# Fitting a helical minibinder to a DUF306 domain

Polar side chains are costly to bury, because a binder must compensate for the water it strips from them. That was the problem posed by this site on the DUF306 domain-containing protein of Thiopseudomonas alkaliphila, where strands bearing serine, asparagine and arginine lay beside a loop carrying leucine, threonines and another arginine. All structures and outcomes here are predictions, with no measured affinity behind them.

Target sequence: MFKKIMIIAGIGLIAGCASNTKDQQPLSLEQTYQVEWIGEQPLIDRSMLTIHFGNDQRANGLAGCNNWSSNFEVDGDKIRFNAPLTTRKMCAPALMEQEQKFLKALEDVRTWRFNQQQQLELWPSSGQPIKLWLQN

Starting binder, 91 residues: SEARRRLEKIENAFLKEVEEEDLAEELKRELKDGGKGYLMIYFNLLKDVNPENEEEEVKKLEKKMKEDLKAYKEEQKEKYKKRKAAEEENQ

Modelled complex:
């Protein structure tokens, strides 16, 4: 079924869609988010993965076993994490594997958005996002 | 705080070492940026130090930070060599 309201809706609805992009909650700096999902994979029980977005274009946090840090760049709805580095502690193999999947997923991130539940989503060009909640 | 200044001294020594080493300027910039990254990591770890055992825990953080910076430098030097070798073979 085609949109039969092209005369009036075309003007108002198109502007409305652009307004939704502008009305999206901005990515807040100096805030920490806790990872819930890495794509379709839930976190290992009781592990903690976080992203803190600094106001100096640096992100850092917990990757389960190690702490991590990366530069990041935000441009509109685009975001990139560059050259992540970690501390070098050894933990259980499953936790180390999750850590590597998380860091790889960060490098693959291209866009960000907040979903209707106000959960932060970091999207790759293909596949499923990293999903995070603002940490209290 | 005194603990923060101790960690800053470790980063500053690293930055001086990088600047004085005969490395490509691009690699020096990458290493200096990584040094800042490690300082931020260790500042955050410092927040979790138990006040009742502060000196021992800070000494452990200092040792780990030095080890991480040393490993980071060697890893980045190797990655840089491979990156430049691959660029020369393609062109």
């Amino acid at each position: 079924m085609f949109k039969k309201i092209m005369i009036i809706a075309g003007i108002g609805l198109i502007a409305g869609c652009a307004s939704n992009t502008k009305d999206q909650q901005p990515l807040s700096l100096e805030q920490t988010y806790q990872v819930e999902w890495i794509g379709e994979q839930p976190l290992i029980d009781r592990s903690m993965l976080t992203i803190h977005f600094g106001n100096d274009q640096r992100a850092n946090g917990l990757a389960g076993c190690n702490n991590w840090s990366s530069n990041f760049e935000v441009d509109g709805d685009k975001i990139r994490f560059n050259a992540p580095l970690t501390t070098r502690k050894m933990c259980a193999p499953a936790l180390m594997e999750q850590e590597q999947k998380f860091l790889k997923a960060l490098e693959d991130v291209r866009t960000w958005r907040f979903n209707q539940q106000q959960q932060l989503e970091l999207w790759p060009s293909s596949g499923q996002p990293i999903k995070l909640w603002l940490q209290n | 705080s005194e603990a923060r200044r101790r960690l800053e001294k470790i980063e500053n020594a690293f930055l001086k070492e990088v600047e004085e080493e005969d490395l490509a300027e691009e690699l020096k910039r990458e290493l200096k940026d990584g040094g800042k990254g490690y300082l931020m990591i260790y500042f955050n770890l410092l927040k979790d130090v138990n006040p009742e055992n502060e000196e021992e825990e800070v000494k452990k953080l200092e040792k780990k930070m030095k080890e991480d910076l040393k490993a980071y430098k060697e890893e980045q030097k190797e990655k840089y060599k491979k990156r430049k070798a691959a660029e020369e073979e393609n062109q």

The binder met the target through its second and third helices. A script chose the mutations, and each design was built from and compared with the best so far, called the reference. Mutated residues always belong to the binder.

## Design 1: Ile41 to Arg, Glu75 to Val

Ile41 rested on the target's Asn67, Trp68 and Ser69, while Glu75 formed a salt bridge with target Arg88. This design was expected to be a much weaker binder and was dropped. It had no reliable bound structure, possibly because it both buried a charge and removed an ion pair.

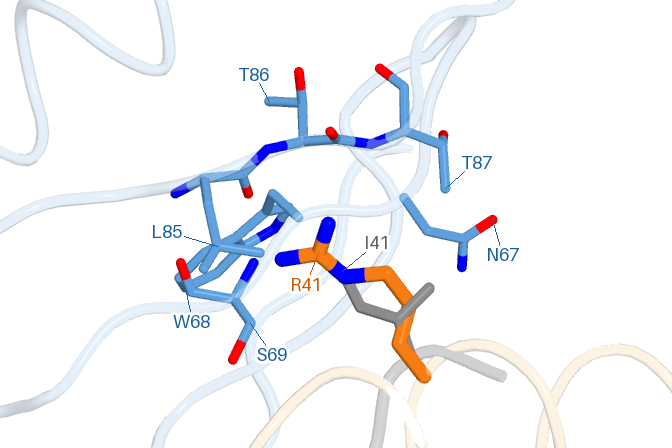
Ile41 to Arg, overlaid on the reference pose near target Asn67, Trp68 and Ser69, with the old side chain gray, the new one orange and target residues blue. The close-ups each come from a single predicted structure, whose polar contacts are dashed; the discussion ignores those that don't recur across predictions.

## Design 2: Lys60 to Glu, Ala71 to Val

Lys60 had no lasting target contact, and Ala71 lay against target Arg88. The result was expected to be a stronger binder and became the reference. Val71 stayed against Arg88, which gained a salt bridge from binder Asp68, and binder Ile41 reached target Leu85. Valine may have supported the arginine's hydrocarbon stem better, although Glu60, still without steady contact, could have helped indirectly.

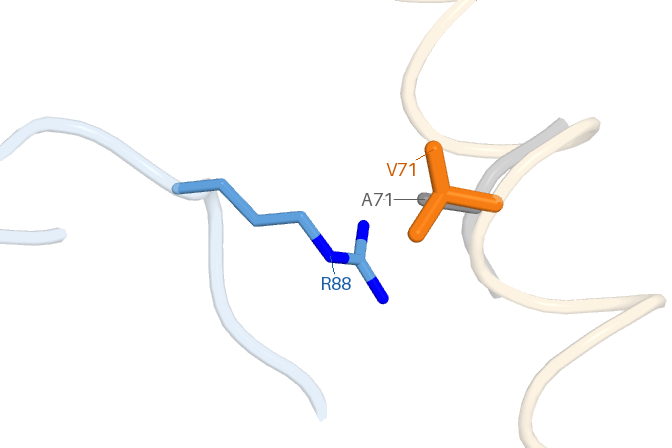
Ala71 to Val beside target Arg88.

## Design 3: Ile41 to Val, Leu45 to Phe, Glu75 to Gly

Ile41 now spanned the target's strand and loop, Leu45 touched target Asn67, and Glu75 paired with target Arg88. A much weaker binder was expected, so the reference stood. No dependable placement emerged. Reduced packing, a bulky ring or the missing salt bridge could each have contributed.

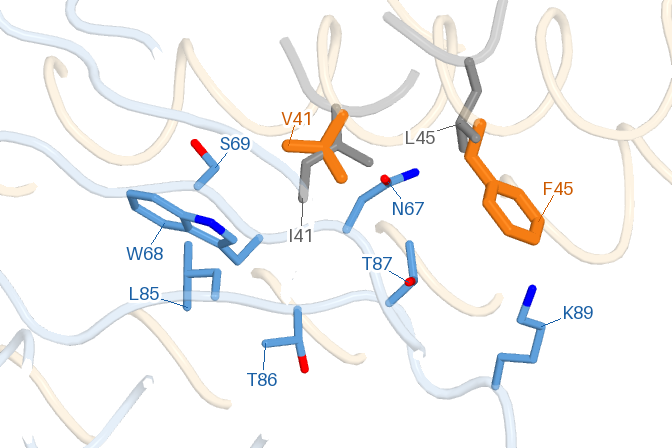
Ile41 to Val and Leu45 to Phe near target Asn67, Trp68, Ser69 and Leu85.

## Design 4: Gly34 to Asp, Gly37 to Pro, Ile41 to Gly

Both glycines grazed target Leu85, Gly37 also brushed target Arg58 and Ser69, and Ile41 packed across strand and loop. The variant, expected to be a far weaker binder, was discarded. Its position on the target was uncertain. Proline probably disturbed the helix, while glycine removed a central nonpolar side chain.

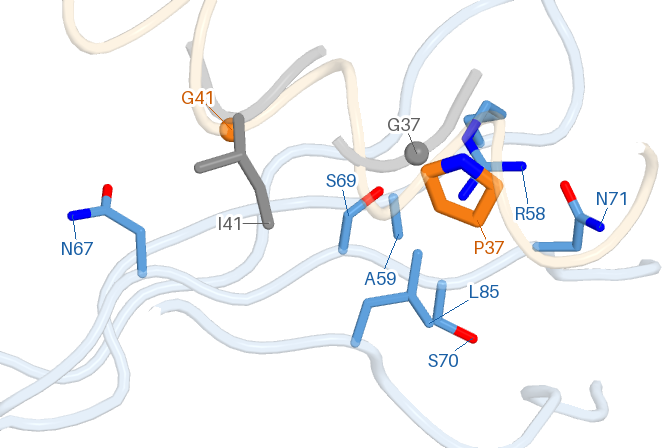
Ile41 to Gly and Gly37 to Pro, overlaid on the reference pose near target Arg58, Ser69 and Leu85.

## Design 5: Tyr38 to Phe, Leu45 to Tyr, Val71 to Ser

Tyr38 packed against the target loop, hydrogen-bonding to Arg88 and the Thr86 backbone. Leu45 touched target Asn67, and Val71 touched Arg88. This combination was expected to be a much weaker binder and was set aside. It gave no trustworthy complex. Losing the Tyr38 hydroxyl was one plausible cause, inseparable from the other mutations.

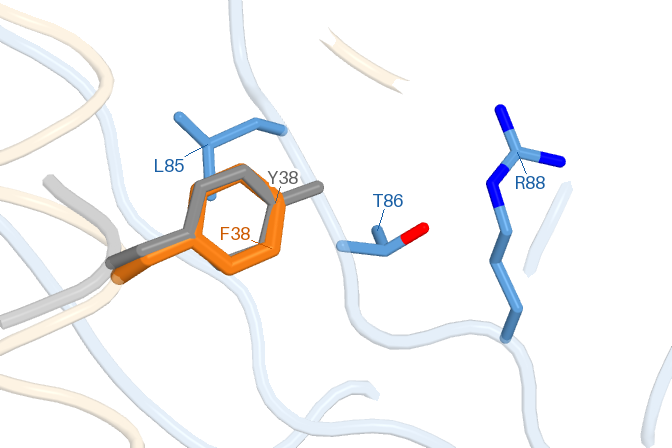
Tyr38 to Phe beside target Leu85, Thr86 and Arg88.

## Design 6: Asp33 to Glu, Met40 to Ile, Leu45 to Ile

Asp33 paired with target Arg58 and hydrogen-bonded to target Asn71. Met40 lay on the target's Arg58 and Asn60, and Leu45 on its Asn67. Expected to be a stronger binder, this design replaced the reference. Glu33 kept only the salt bridge, both isoleucines retained their predecessors' contacts, and the binder's Gly37 backbone gained a hydrogen bond to target Ser69. The helix may have seated better, but no single mutation could be credited.

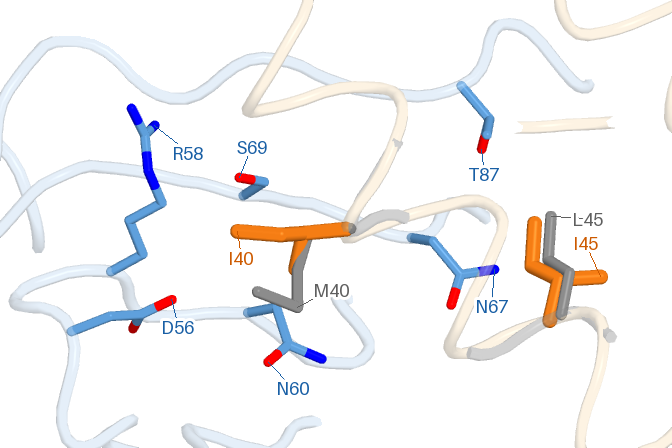
Met40 to Ile and Leu45 to Ile near target Arg58, Asn60 and Asn67.

## Design 7: Gly37 to Leu, Ile45 to Val

Gly37 offered only its backbone hydrogen bond to target Ser69, and Ile45 touched target Asn67. The pair was expected to make a stronger binder and was carried forward. Leu37 kept that bond while covering the target's Arg58, Ser69, Ser70, Asn71 and Leu85. Val45 stayed on Asn67, and binder Glu33 settled against Asn71, though binder Tyr38 lost its bond to target Arg88. Leucine probably filled a gap, but its effect was not isolated.

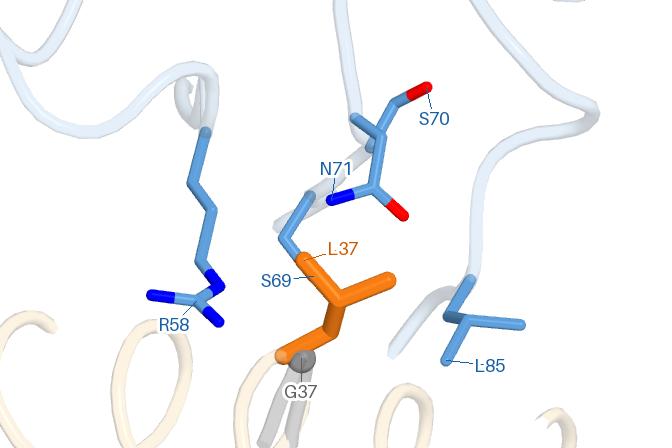
Gly37 to Leu among target Arg58, Ser69, Ser70, Asn71 and Leu85.

## Design 8: Gly34 to Thr, Leu37 to Gly, Ile40 to Ala

Gly34 skimmed target Leu85, Leu37 covered the patch around target Ser69, and Ile40 lay on target Arg58 and Asn60. The expectation was a far weaker binder, and the reference held. All the replacements made only glancing contact, suggesting that the smaller residues at 37 and 40 left the strands poorly covered.

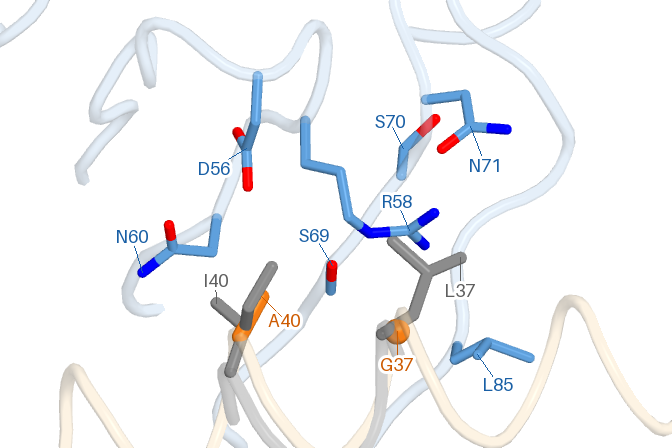
Leu37 to Gly and Ile40 to Ala near target Arg58, Asn60 and Ser69.

## Design 9: Leu37 to Ile, Glu75 to Lys

Leu37 packed around target Ser69, and Glu75 paired with target Arg88. This design was expected to be a much weaker binder and went no further. It could not be placed reliably. Lysine probably repelled Arg88, and isoleucine, branching nearer the backbone, may have fitted poorly.

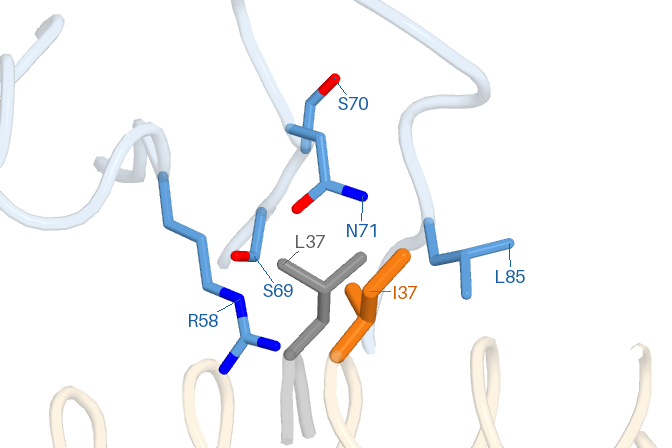
Leu37 to Ile near target Arg58, Ser69 and Leu85.

## Design 10: Tyr38 to His, Ile41 to Thr

Both original residues packed on target Leu85 and Thr86. Tyr38 also hydrogen-bonded to the Thr86 backbone, and Ile41 reached target Trp68 and Ser69. A much weaker binder was expected, and neither mutation was kept. His38 retained only Leu85, while Thr41 touched target Asn67 and hydrogen-bonded to Ser69. Binder Asn44 also bonded to target Asn60, but these polar gains apparently could not replace the lost hold on the loop.

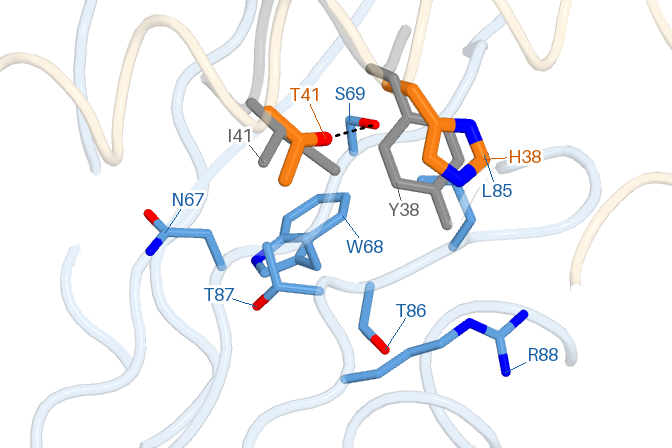
Ile41 to Thr and Tyr38 to His near target Ser69, Leu85 and Thr86.

## Design 11: Asn44 to Gln, Val45 to Glu

Asn44 brushed the target's Asn60 and Asn67, and Val45 rested on Asn67. The variant was expected to be a comparable binder, so the reference stayed. Gln44 remained peripheral, while Glu45 hydrogen-bonded to Asn67, touched target Thr87 and paired with target Lys89. Lost packing, by binder Tyr38 on target Thr86 and binder Val71 on target Arg88, may have offset those gains.

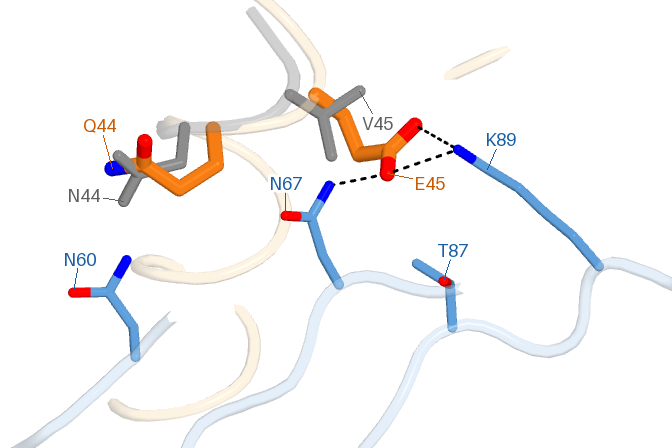
Val45 to Glu and Asn44 to Gln near target Asn60, Asn67, Thr87 and Lys89.

## Design 12: Glu33 to Leu, Asp68 to Ser

Glu33 paired with target Arg58 and hydrogen-bonded to target Asn71, while Asp68 paired with target Arg88. Together the mutations were expected to give a far weaker binder and were dropped. Leu33 only grazed Asn71, and Ser68 made no lasting contact. Taking an acidic partner from each arginine was the likely cost.

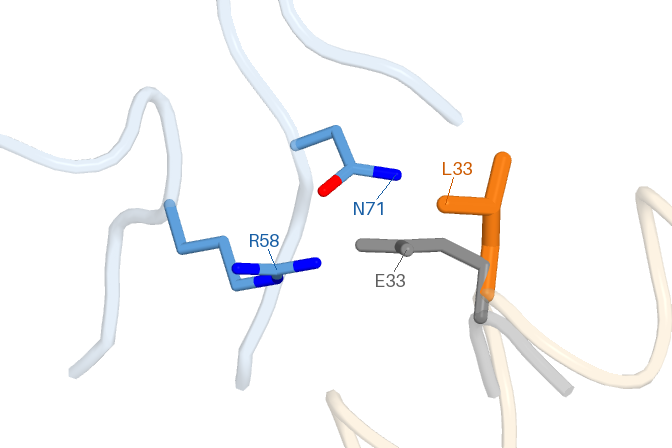
Glu33 to Leu beside target Arg58 and Asn71.

## Design 13: Leu37 to Gly, Glu60 to Lys

Leu37 reached from the target's strands to its Leu85, whereas Glu60 had no steady contact. This design was expected to be a much weaker binder, leaving the reference unchanged. Gly37 merely skimmed the surface, binder Glu33 stopped packing on target Asn71, and Lys60 stayed clear. The contacts pointed to the missing leucine, although a charge effect remained possible.

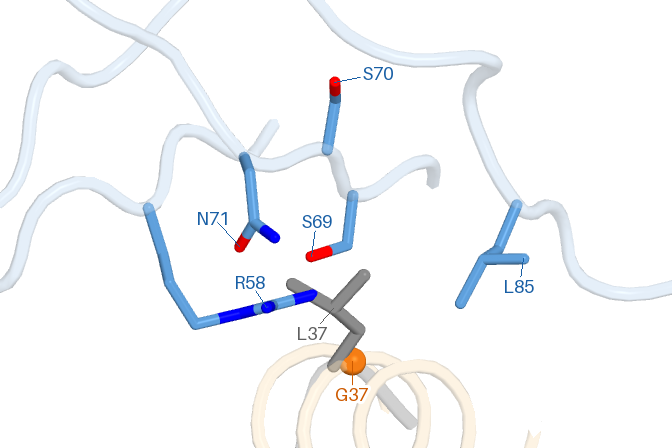
Leu37 to Gly near target Arg58, Ser69, Asn71 and Leu85.

## Design 14: Glu20 to Gly, Glu33 to Asp, Leu37 to Gly

Glu20, in the first helix, had no persistent target contact. Glu33 engaged target Arg58 and Asn71, and Leu37 packed beside it. Expected to be a far weaker binder, the variant was abandoned. No reliable complex formed. Asp33 and Gly37 had coexisted in the starting binder, so they may simply have undone earlier gains, while Gly20 perhaps loosened its helix.

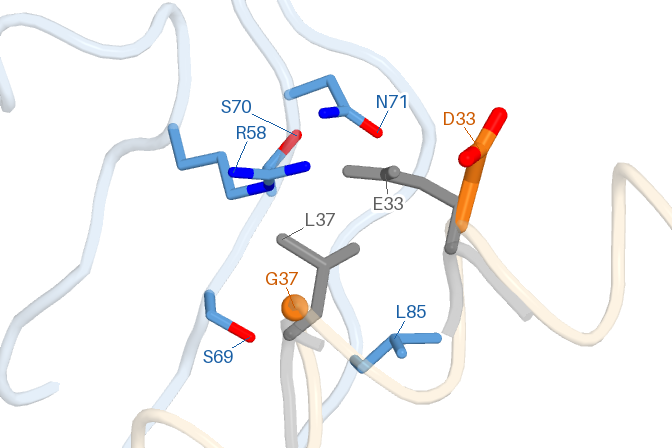
Leu37 to Gly and Glu33 to Asp, overlaid on the reference pose near target Arg58, Ser69 and Asn71.

## Design 15: Leu37 to Phe, Ile40 to Leu

Leu37 covered the patch around target Ser69, and Ile40 touched target Arg58 and Asn60. A much weaker binder was expected, and the reference remained. Both replacements packed on the same residues as before, but the backbone hydrogen bond to Ser69 vanished, as did binder Glu33's packing on target Asn71. The larger ring may have propped the helix away.

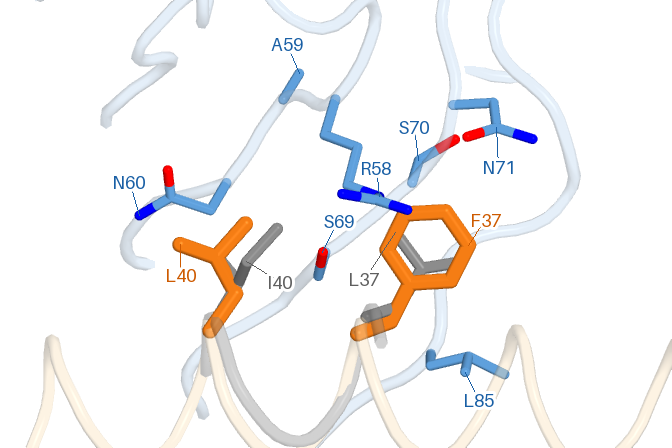
Leu37 to Phe and Ile40 to Leu near target Arg58, Asn60 and Ser69.

## Design 16: Glu33 to Ser, Ile40 to Ala, Tyr72 to Phe

Glu33 and Ile40 both contacted target Arg58, and Tyr72 lay on target Leu85. This design was expected to be a much weaker binder and was not kept. Its bound arrangement was uncertain. Arg58 presumably lost both its charge partner and nonpolar cover, while the effect of Phe72 could not be separated.

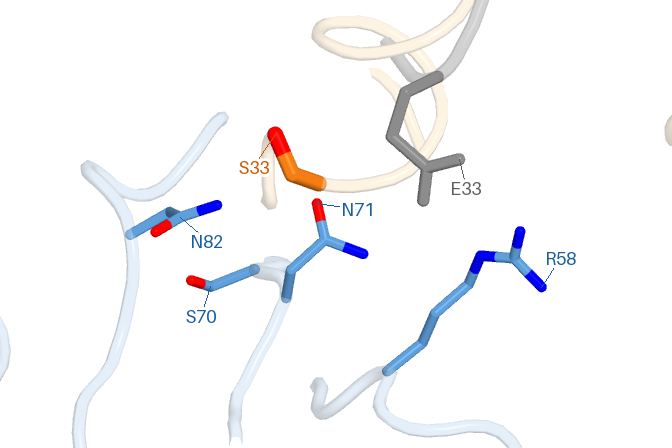
Glu33 to Ser, overlaid on the reference pose near target Arg58 and Asn71.

## The final design and what the target wants

Design 7 was the best overall, with a confidently predicted interface, and was expected to be a far stronger binder than the start. It carried the new residues Glu33, Leu37, Ile40, Val45, Glu60 and Val71.

Final sequence: SEARRRLEKIENAFLKEVEEEDLAEELKRELKEGGKLYLIIYFNVLKDVNPENEEEEVKELEKKMKEDLKVYKEEQKEKYKKRKAAEEENQ

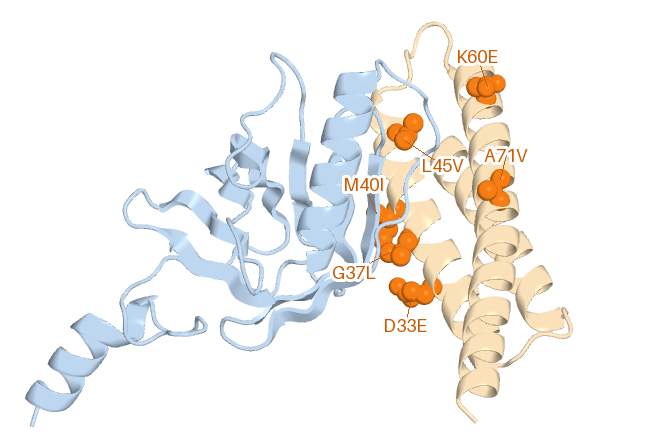
The final complex, with the target pale blue, the binder pale orange and side chains that differ from the start as orange spheres.

The predictions favored a nonpolar center flanked by acids. On the binder's second helix, Leu37, Ile40 and Ile41 covered the target's strands, while Tyr38 and Tyr42 met its loop. Binder Glu33 paired with target Arg58, and binder Asp68 and Glu75 with target Arg88, with Val71 and Tyr72 adding packing along the loop. Binder position 45 was more forgiving, accepting aliphatic side chains or glutamate.

Because mutations came in groups, the cautions are inferences. The predictions argued against removing those acids, replacing Tyr38, making position 41 smaller or polar, shrinking position 40, or putting an aromatic ring at 45. At position 37 they favored leucine, with its backbone bonded to target Ser69, over glycine, proline, isoleucine or phenylalanine.